# Side-chain replacements in a minibinder against ribosomal protein bS18 acetyltransferase

The target is [ribosomal protein bS18]-alanine N-acetyltransferase from Pseudomonadota.

Target sequence: MRIRPSSSDDLATILIIESLTNKIPWTEQQFLSSAEVGHHSVVIEEKEGVVGFAIYSPIVPESHLLNIAITPSNQGRGLGRQLLQKVILQNQLLGVKSLTLEVRVSNNSAISLYESEGFLKDAIRPDYYSGVVREDALLMSLLIK

Starting binder sequence: LEIFKNLRQRPPGDPDEDVESLEEILDALYNGELENMEDGYEMSEDDYDDLQDLIDDVRDAPDEDEYERRLRAALRELDREYVVAAGLRSNQ

Structure prediction before any mutation:
């Protein structure tokens, strides 16, 4: 298992992971525009290759976790936690004091993971998720020492 | 979009150039001129005015530490607005 910065060679695999894990997947152009504005991107690798990714936007002293996913076949193995812990560490090293995110209110497994890592529930954003299944977002934040 | 990346990474520079760069990003968001914006995105006049006020406050910073803090705050709010404009919602 290895967590590293992504490269342009990873985009095809990231798109596949995104399509398998998100009800309204980011498009290729959305990933490209995220990179162009300078968002940080990391991948988690196993023996079979890249199995997950995370994208975050640090502007010290705050950071925004924009997207994080693990392939369905690799979920439940603690890889999501390891990836999240790496993102937290990278933000800590940059001097970030607060990391924020949005999550579907129905995504109880993700919310539980975030709470176990010290994220607190801040607020509800109505109808944040659109498309086939409209849903509120839970805003969460982590205070980093 | 390159302006975002440059402001994110560079040390404090000429205040007039930094503020002009922030205003360029804001105006492009407001006018719908940034690349890869969703077709339905529209910034309200109130949001434009609030963001312009943040940018104006960068000019008024009393020292370098406050200048950098205000510059980063304005850039952060513009980045958050771009995330909305480009539809970069979490996949969770």
């Amino acid at each position: 298992m290895r967590i590293r910065p992504s490269s342009s060679d990873d985009l095809a695999t990231i798109l596949i992971i995104e399509s398998l894990t998100n009800k309204i997947p980011w498009t290729e152009q959305q990933f490209l525009s995220s990179a162009e504005v300078g968002h940080h991107s990391v991948v988690i690798e196993e023996k079979e290759g890249v199995v997950g990714f995370a994208i975050y936007s640090p502007i010290v002293p705050e950071s925004h976790l924009l997207n994080i996913a693990i392939t369905p076949s690799n979920q439940g193995r603690g890889l999501g936690r390891q990836l999240l812990q790496k993102v937290i560490l990278q933000n800590q090293l940059l001097g970030v004091k607060s990391l924020t995110l949005e999550v579907r209110v129905s995504n109880n497994s993700a919310i539980s993971l975030y709470e176990s890592e010290g994220f607190l529930k801040d607020a509800i954003r109505p109808d944040y998720y659109s498309g086939v299944v409209r849903e509120d977002a839970l805003l969460m934040s982590l205070l980093i020492k | 979009l390159e302006i975002f990346k440059n402001l994110r990474q560079r040390p404090p520079g000429d205040p007039d150039e930094d503020v002009e760069s922030l205003e360029e990003i804001l105006d492009a968001l407001y006018n719908g001129e940034l690349e890869n914006m969703e077709d339905g995105y529209e910034m309200s006049e109130d949001d434009y005015d609030d963001l312009q006020d943040l940018i104006d406050d960068v000019r008024d910073a009393p020292d370098e530490d406050e200048y950098e803090r205000r510059l980063r705050a304005a850039l952060r709010e513009l980045d958050r607005e771009y995330v909305v404009a480009a539809g970069l919602r979490s996949n969770q």

All structures and binding effects described here are computed, not measured experimentally.

## The C-terminal tail and the helical face

Candidate 1 combines p.Arg80His, p.Val83Trp and p.Gln92Phe. In the binder's fourth helix, Arg80 grazes the target and Val83 rests on target Leu66, while terminal Gln92 hydrogen-bonds to target Arg104 and Tyr114. The candidate is expected to be a much weaker binder than the starting design, which remains the current lead. Trp83 and Phe92 reach additional residues, but Gln92's bonds disappear, suggesting that extra bulk compensates poorly for polar pairing.

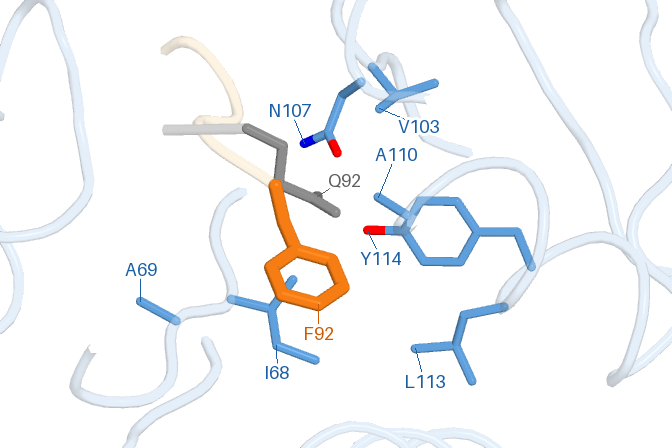
Replacement p.Gln92Phe near target Ile68, Ala69 and Tyr114, with the old side chain gray, the new one orange and target residues blue. These views use one predicted model apiece and draw its polar contacts as dashes; a bond that most other predictions lack is treated as absent in the text.

Candidate 2 carries p.Arg8Leu, p.Ser90Tyr and p.Gln92Tyr. Besides Gln92, it alters first-helix Arg8, which bonds to target Ser57 and the Val37 backbone, and tail residue Ser90, whose backbone pairs with target Leu66. The changes are predicted to weaken binding. Tyr90 keeps that pairing, but Leu8 retains only contact with target Ile59, and Tyr92 shifts toward target Thr21 and Asn107. Losing the arginine's hydrogen bonds may contribute.

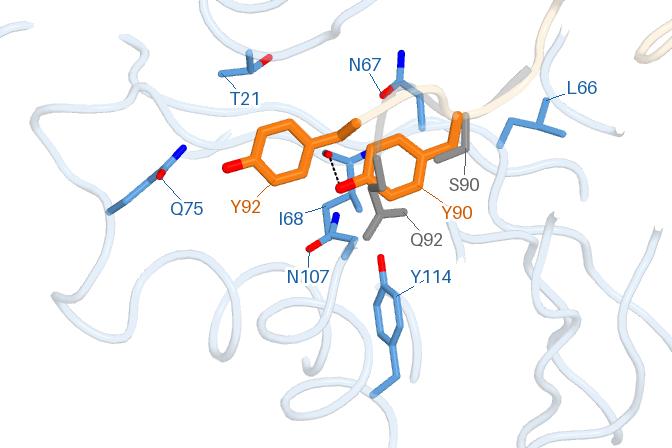
Replacements p.Gln92Tyr and p.Ser90Tyr near target Thr21, Leu66, Ile68 and Asn107.

Candidate 3 introduces p.Leu1Met, p.Arg72Lys and p.Asp79Phe. Binder Leu1 touches target Glu36 and Val37; in the fourth helix, Arg72 leans on target Ile59 and Asp79 bonds to target His39 and Ser57. A much weaker binder is expected. Met1 keeps only the valine contact, Lys72 scarcely reaches the target, and Phe79 sits against the histidine and serine without bonding. Leaving these polar groups beside a nonpolar ring is plausibly costly.

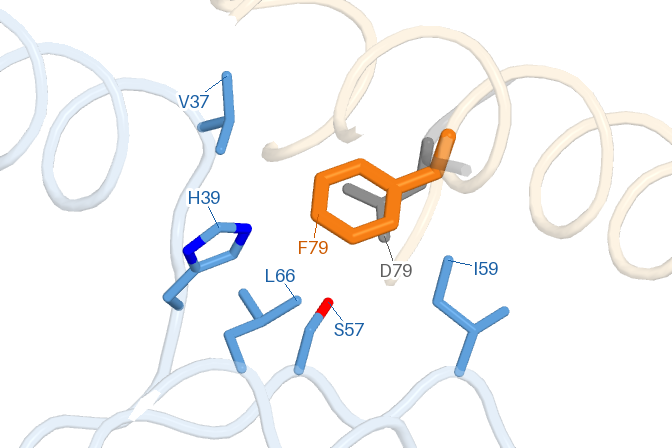
Replacement p.Asp79Phe near target Val37, His39 and Ser57.

Candidate 4 makes p.Lys5Leu, p.Arg72Glu and p.Arg80Ile, replacing a first-helix lysine that lies against target Gly38, the arginine on target Ile59 and the peripheral Arg80. Together they are predicted to weaken binding. Leu5 moves onto target Val37, while Glu72 and Ile80 contribute little contact. Removing positive charge and adding a carboxylate may be unfavorable on a face that includes target Glu36 and Glu62.

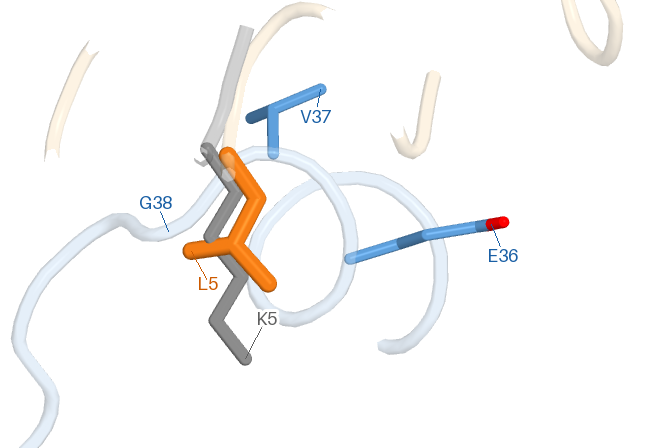
Replacement p.Lys5Leu beside target Glu36, Val37 and Gly38.

Candidate 5 combines p.Leu1Phe, p.Phe4Met and p.Arg76Ala. Binder Leu1 and first-helix Phe4 both touch target Val37, and fourth-helix Arg76 bonds to the backbone of target Ile59 and Val60. This candidate is expected to be a stronger binder and becomes the current lead, carrying all three replacements forward. Met4 stays on the valine, and the backbones of Phe1 and Lys5 gain bonds to target Glu36 and Val37, respectively. Ala76 merely touches the isoleucine, so better seating of the N-terminus may outweigh the lost arginine bonds.

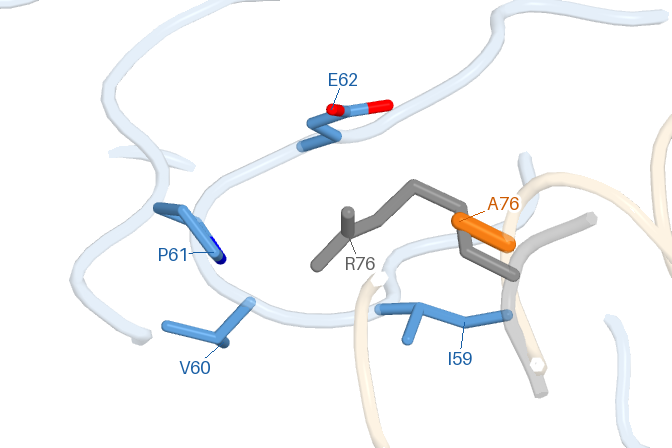
Replacement p.Arg76Ala beside target Ile59, Val60 and Glu62.

## Where the fourth helix meets the tail

Candidate 6 carries p.Tyr82Gln, p.Leu88Trp and p.Gln92Val. In the current lead, helical Tyr82 rests on target Val37, tail residue Leu88 nestles among target Trp26, Gln30 and Ser34, and Gln92's backbone bonds to target Arg104 and Asn107. The set is predicted to weaken binding. Trp88 spreads over more surface, but Gln82 hardly touches the target and Val92 only contacts target Ile68. The terminal bonds and the new N-terminal bonds vanish, which may explain the decline.

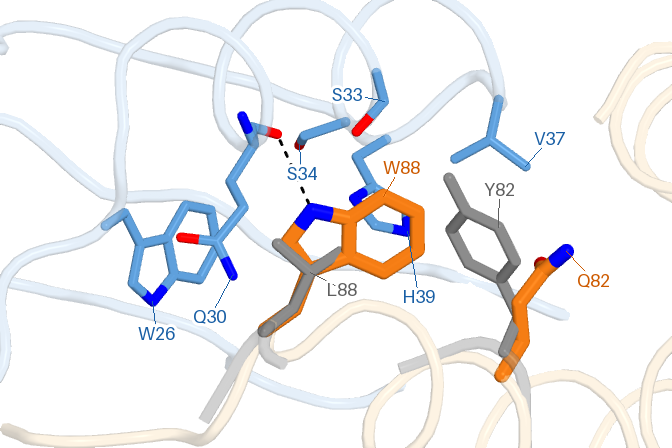
Replacements p.Leu88Trp and p.Tyr82Gln near target Trp26, Gln30, Ser34 and Val37.

Candidate 7 pairs p.Tyr82Trp with p.Leu88Glu, changing the same binder residues on target Val37 and Trp26. It is expected to be a weaker binder. Trp82 extends to target Ser33 and His39, whereas Glu88 loses target Ser34. A carboxylate probably suits this partly nonpolar site less well than leucine does.

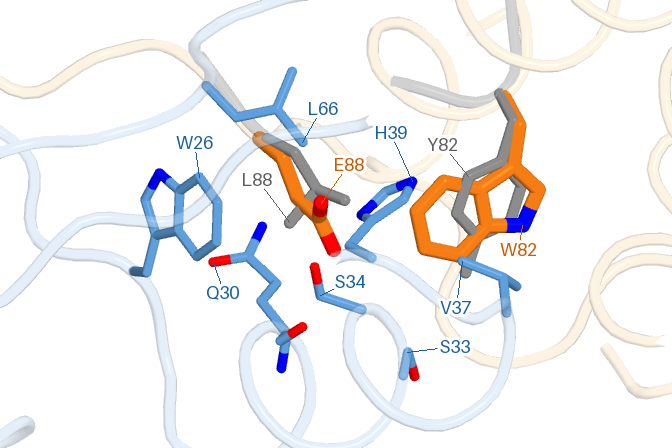
Replacements p.Leu88Glu and p.Tyr82Trp near target Trp26, Ser33, Val37 and His39.

Candidate 8 introduces p.Gly87Ala and p.Leu88Tyr just past the helix, where binder Gly87 bonds through its backbone to target Gln30 and Leu88 meets target Trp26. The pair is predicted to weaken binding greatly. Ala87 keeps its bond and Tyr88 adds bonds to the target backbone, yet binder Ser90 no longer pairs with target Leu66. A less flexible, bulkier turn may displace the tail.

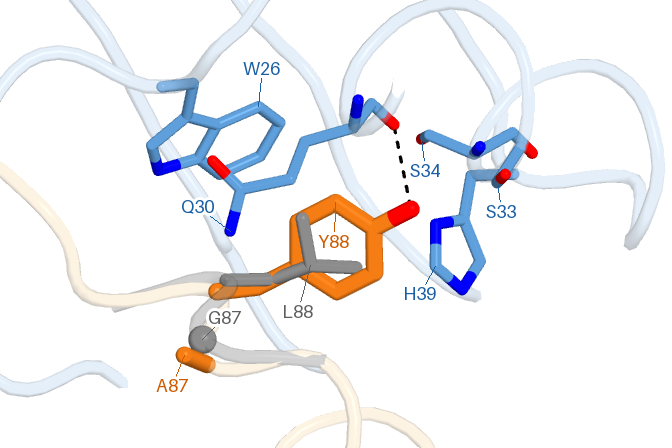
Replacements p.Leu88Tyr and p.Gly87Ala near target Trp26, Gln30 and Ser34.

Candidate 9 makes p.Asp79Gln and p.Asn91Ser. Binder Asp79 bonds to target His39 and Ser57, and tail residue Asn91 to target Glu18 and Asn67. The result is expected to be a weaker binder. Gln79 preserves its bonds without the charge, while Ser91 switches to target Asn22 and Asn107. Either the neutralized carboxylate or the rearranged tail could be responsible.

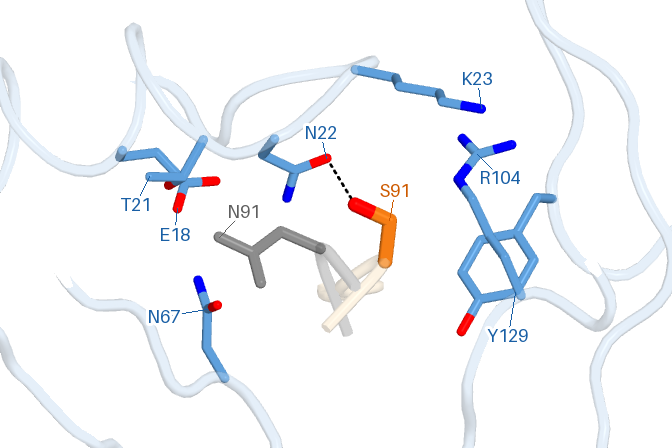
Replacement p.Asn91Ser near target Glu18, Asn22 and Asn67.

Candidate 10 combines p.Ala76Arg and p.Ala86His in the fourth helix. Binder Ala76 touches target Ile59, and Ala86's backbone bonds to target Gln30. These replacements are predicted to strengthen binding, and both enter the current lead. Arg76 regains its bonds to the target Ile59 and Val60 backbone and lies against target Glu62. His86 keeps its backbone bond and adds contact with target Ser33. Both longer side chains appear to reach polar partners that alanine cannot, though their separate contributions are unknown.

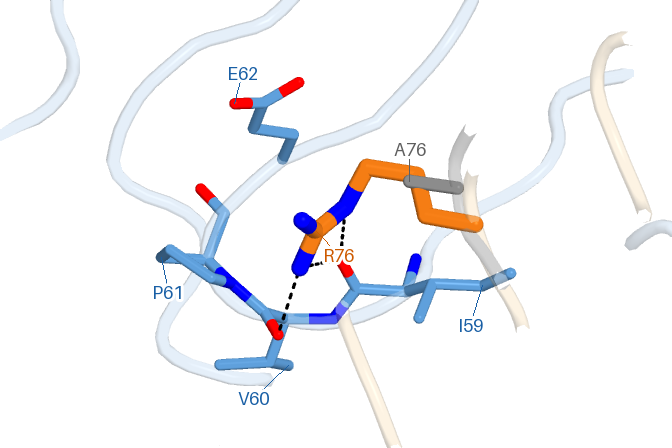
Replacement p.Ala76Arg beside target Ile59, Val60 and Glu62.

## The chain ends and surrounding positions

Candidate 11 carries p.Phe1Met and p.Gln92Asn. Binder Phe1 contacts target Glu36, while Gln92 now bonds to target Ile68, Arg104 and Asn107. Predicted binding is essentially unchanged, and the current lead stays. Met1 keeps the backbone bond to the glutamate, and Asn92 keeps only the bond to target Asn107. Both ends seem tolerant of these replacements.

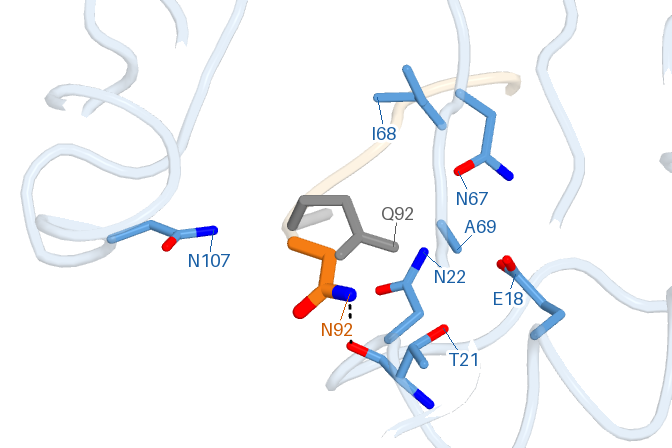
Replacement p.Gln92Asn near target Ile68 and Asn107.

Candidate 12 joins p.Lys5Arg to p.Gln92Asn, changing the binder lysine on target Val37 and Gly38 along with the terminal glutamine. It is expected to bind about as well as the current lead. Arg5 adds bonds to the backbone of target Ala35 and Glu36, while Asn92 again holds only target Asn107. Gains and losses may cancel, or both may be minor.

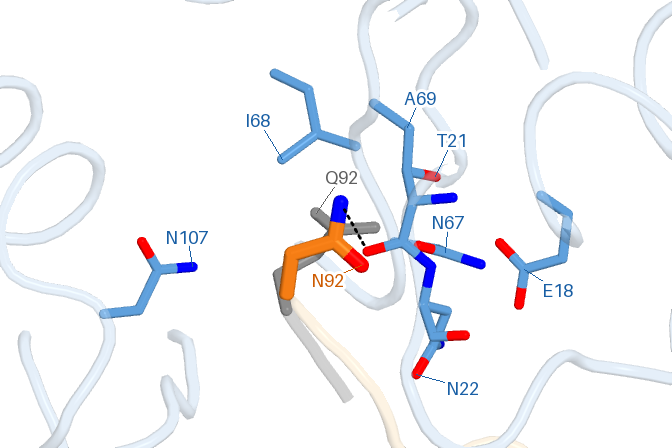
Replacement p.Gln92Asn near target Asn67, Ile68 and Asn107.

Candidate 13 pairs p.Pro11Gly, at a binder loop position with no lasting target contact, with p.Gln92Asn at the bonded terminus. No appreciable change in binding is predicted. Gly11 also stays clear of the target, and Asn92 bonds to target Ile68 and Arg104, suggesting that the shorter amide can do similar work.

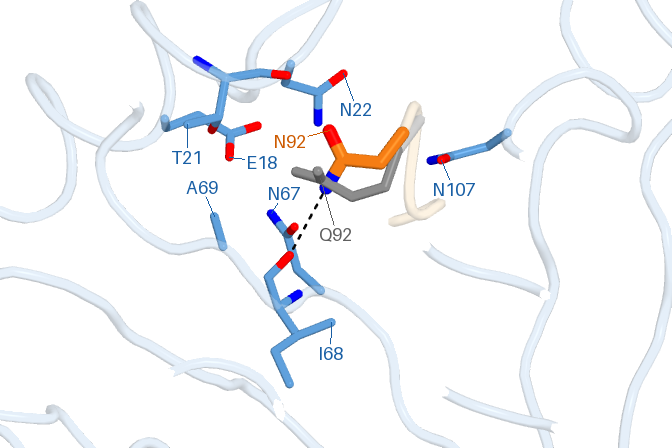
Replacement p.Gln92Asn near target Ile68, Ala69 and Asn107.

Candidate 14 combines p.Leu51Ile, in the binder's third helix and outside the interface, with p.Gln92Asn. Its expected binding matches that of the current lead. Ile51 makes no stable target contact, and Asn92 reproduces the glutamine's bonds, consistent with both changes being conservative.

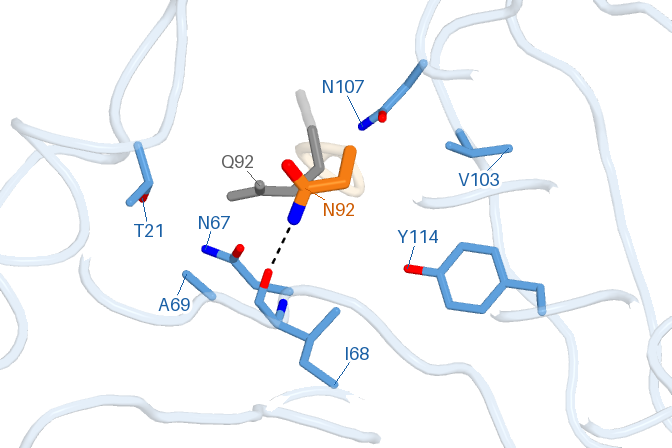
Replacement p.Gln92Asn near target Ile68, Asn107 and Tyr114.

Candidate 15 carries p.Met4Leu, p.Lys5Arg and p.Gln92Asn, altering two first-helix residues on target Val37 and the terminal glutamine. The set is predicted to leave binding about the same. Leu4 maintains the nonpolar contact, Arg5 again bonds to the target backbone, and Asn92 bonds to target Ile68 and Tyr114. Each position keeps its chemical character, which probably explains the tolerance.

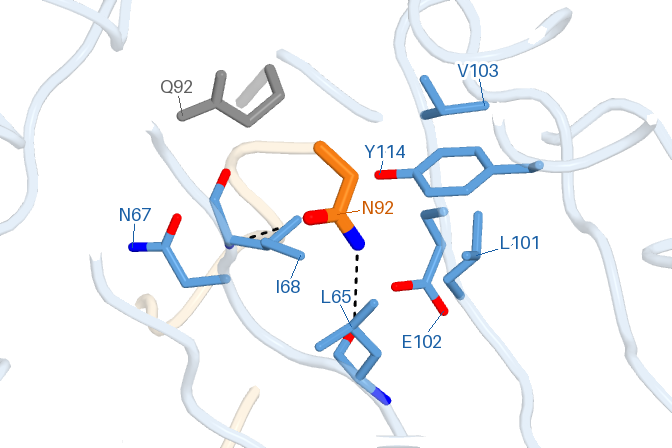
Replacement p.Gln92Asn near target Ile68, Val103 and Tyr114.

Candidate 16 introduces p.Glu35Lys, p.Tyr82Asn and p.Leu88Met. Binder loop residue Glu35 grazes target Ser33, Tyr82 bonds to that serine's backbone and covers target Val37, and Leu88 meets target Trp26, Gln30 and Ser34. This is expected to be a much weaker binder. Lys35 has no lasting contact, Asn82 hardly reaches the valine, and Met88 trades target Gln30 for Ser33. Binder His86 also leaves the serine, so losing the tyrosine ring may loosen the whole patch.

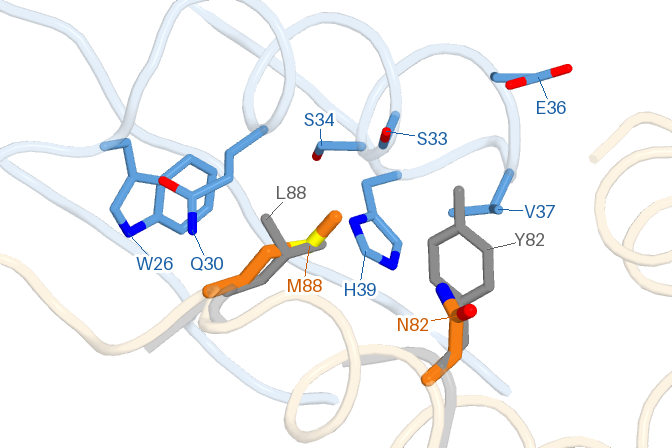
Replacements p.Leu88Met and p.Tyr82Asn near target Trp26, Ser33 and Val37.

Candidate 17 combines p.Phe1Met, p.Leu51Ile and p.Gln92Asn, changing the binder residue on target Glu36, a position outside the interface and the bonded terminus. Predicted binding is comparable to that of the current lead, which is retained. Met1 touches target Glu36 and Val37, Ile51 stays clear, and Asn92 only brushes the target. The contacts do not explain why losing the terminal bonds costs so little here.

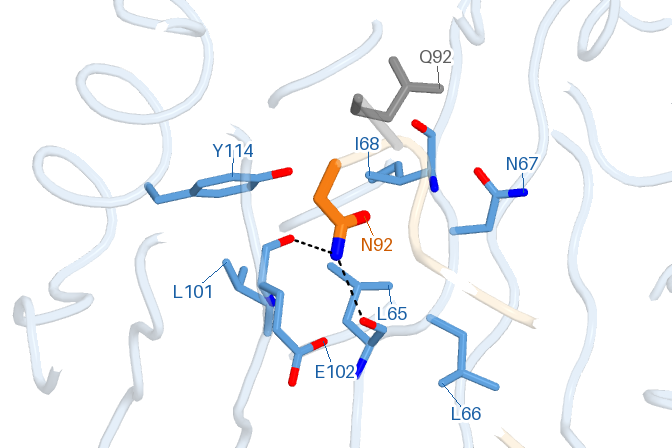
Replacement p.Gln92Asn near target Asn67, Ile68 and Tyr114.

## The resulting interface

Candidate 10 is the best overall and is expected to be a much stronger binder than the starting design. Its modelled interface is confident. With Arg76 restored, its net replacements are p.Leu1Phe, p.Phe4Met and p.Ala86His.

Final binder sequence: FEIMKNLRQRPPGDPDEDVESLEEILDALYNGELENMEDGYEMSEDDYDDLQDLIDDVRDAPDEDEYERRLRAALRELDREYVVAHGLRSNQ

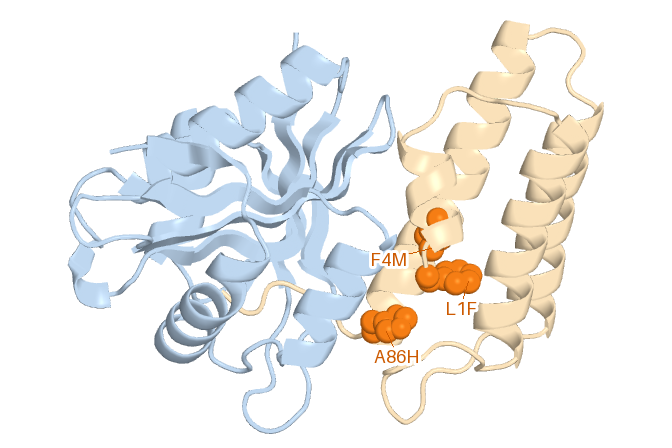
The final complex, with the target pale blue, the binder pale orange and side chains that differ from the start shown as orange spheres.

Because every candidate changes several residues, preferences at individual positions are inferences. Around target Ile59, the predictions favor binder Arg8 and Asp79 bonding to target Ser57, with Asp79 also engaging target His39. They favor arginines at binder positions 72, 76 and 80, the last forming a salt bridge with target Glu62. Near target Glu36 and Val37, they favor Phe or Met at binder position 1, Met or Leu at 4, and Lys or Arg at 5.

Along target Trp26 to Val37, the predictions favor binder Tyr82, His86, a flexible Gly87 and a compact, nonpolar Leu88. Binder Val83 rests on target Leu66, and the favored tail pairs its Ser90 backbone with that leucine and ends in amide side chains, Asn91 followed by Gln or Asn.

They disfavor combinations that put nonpolar or aromatic residues at binder positions 8, 79 or 92, remove the ring at 82, or add bulk or charge at 88. Touching more of this target is not enough when established hydrogen bonds are lost along the way.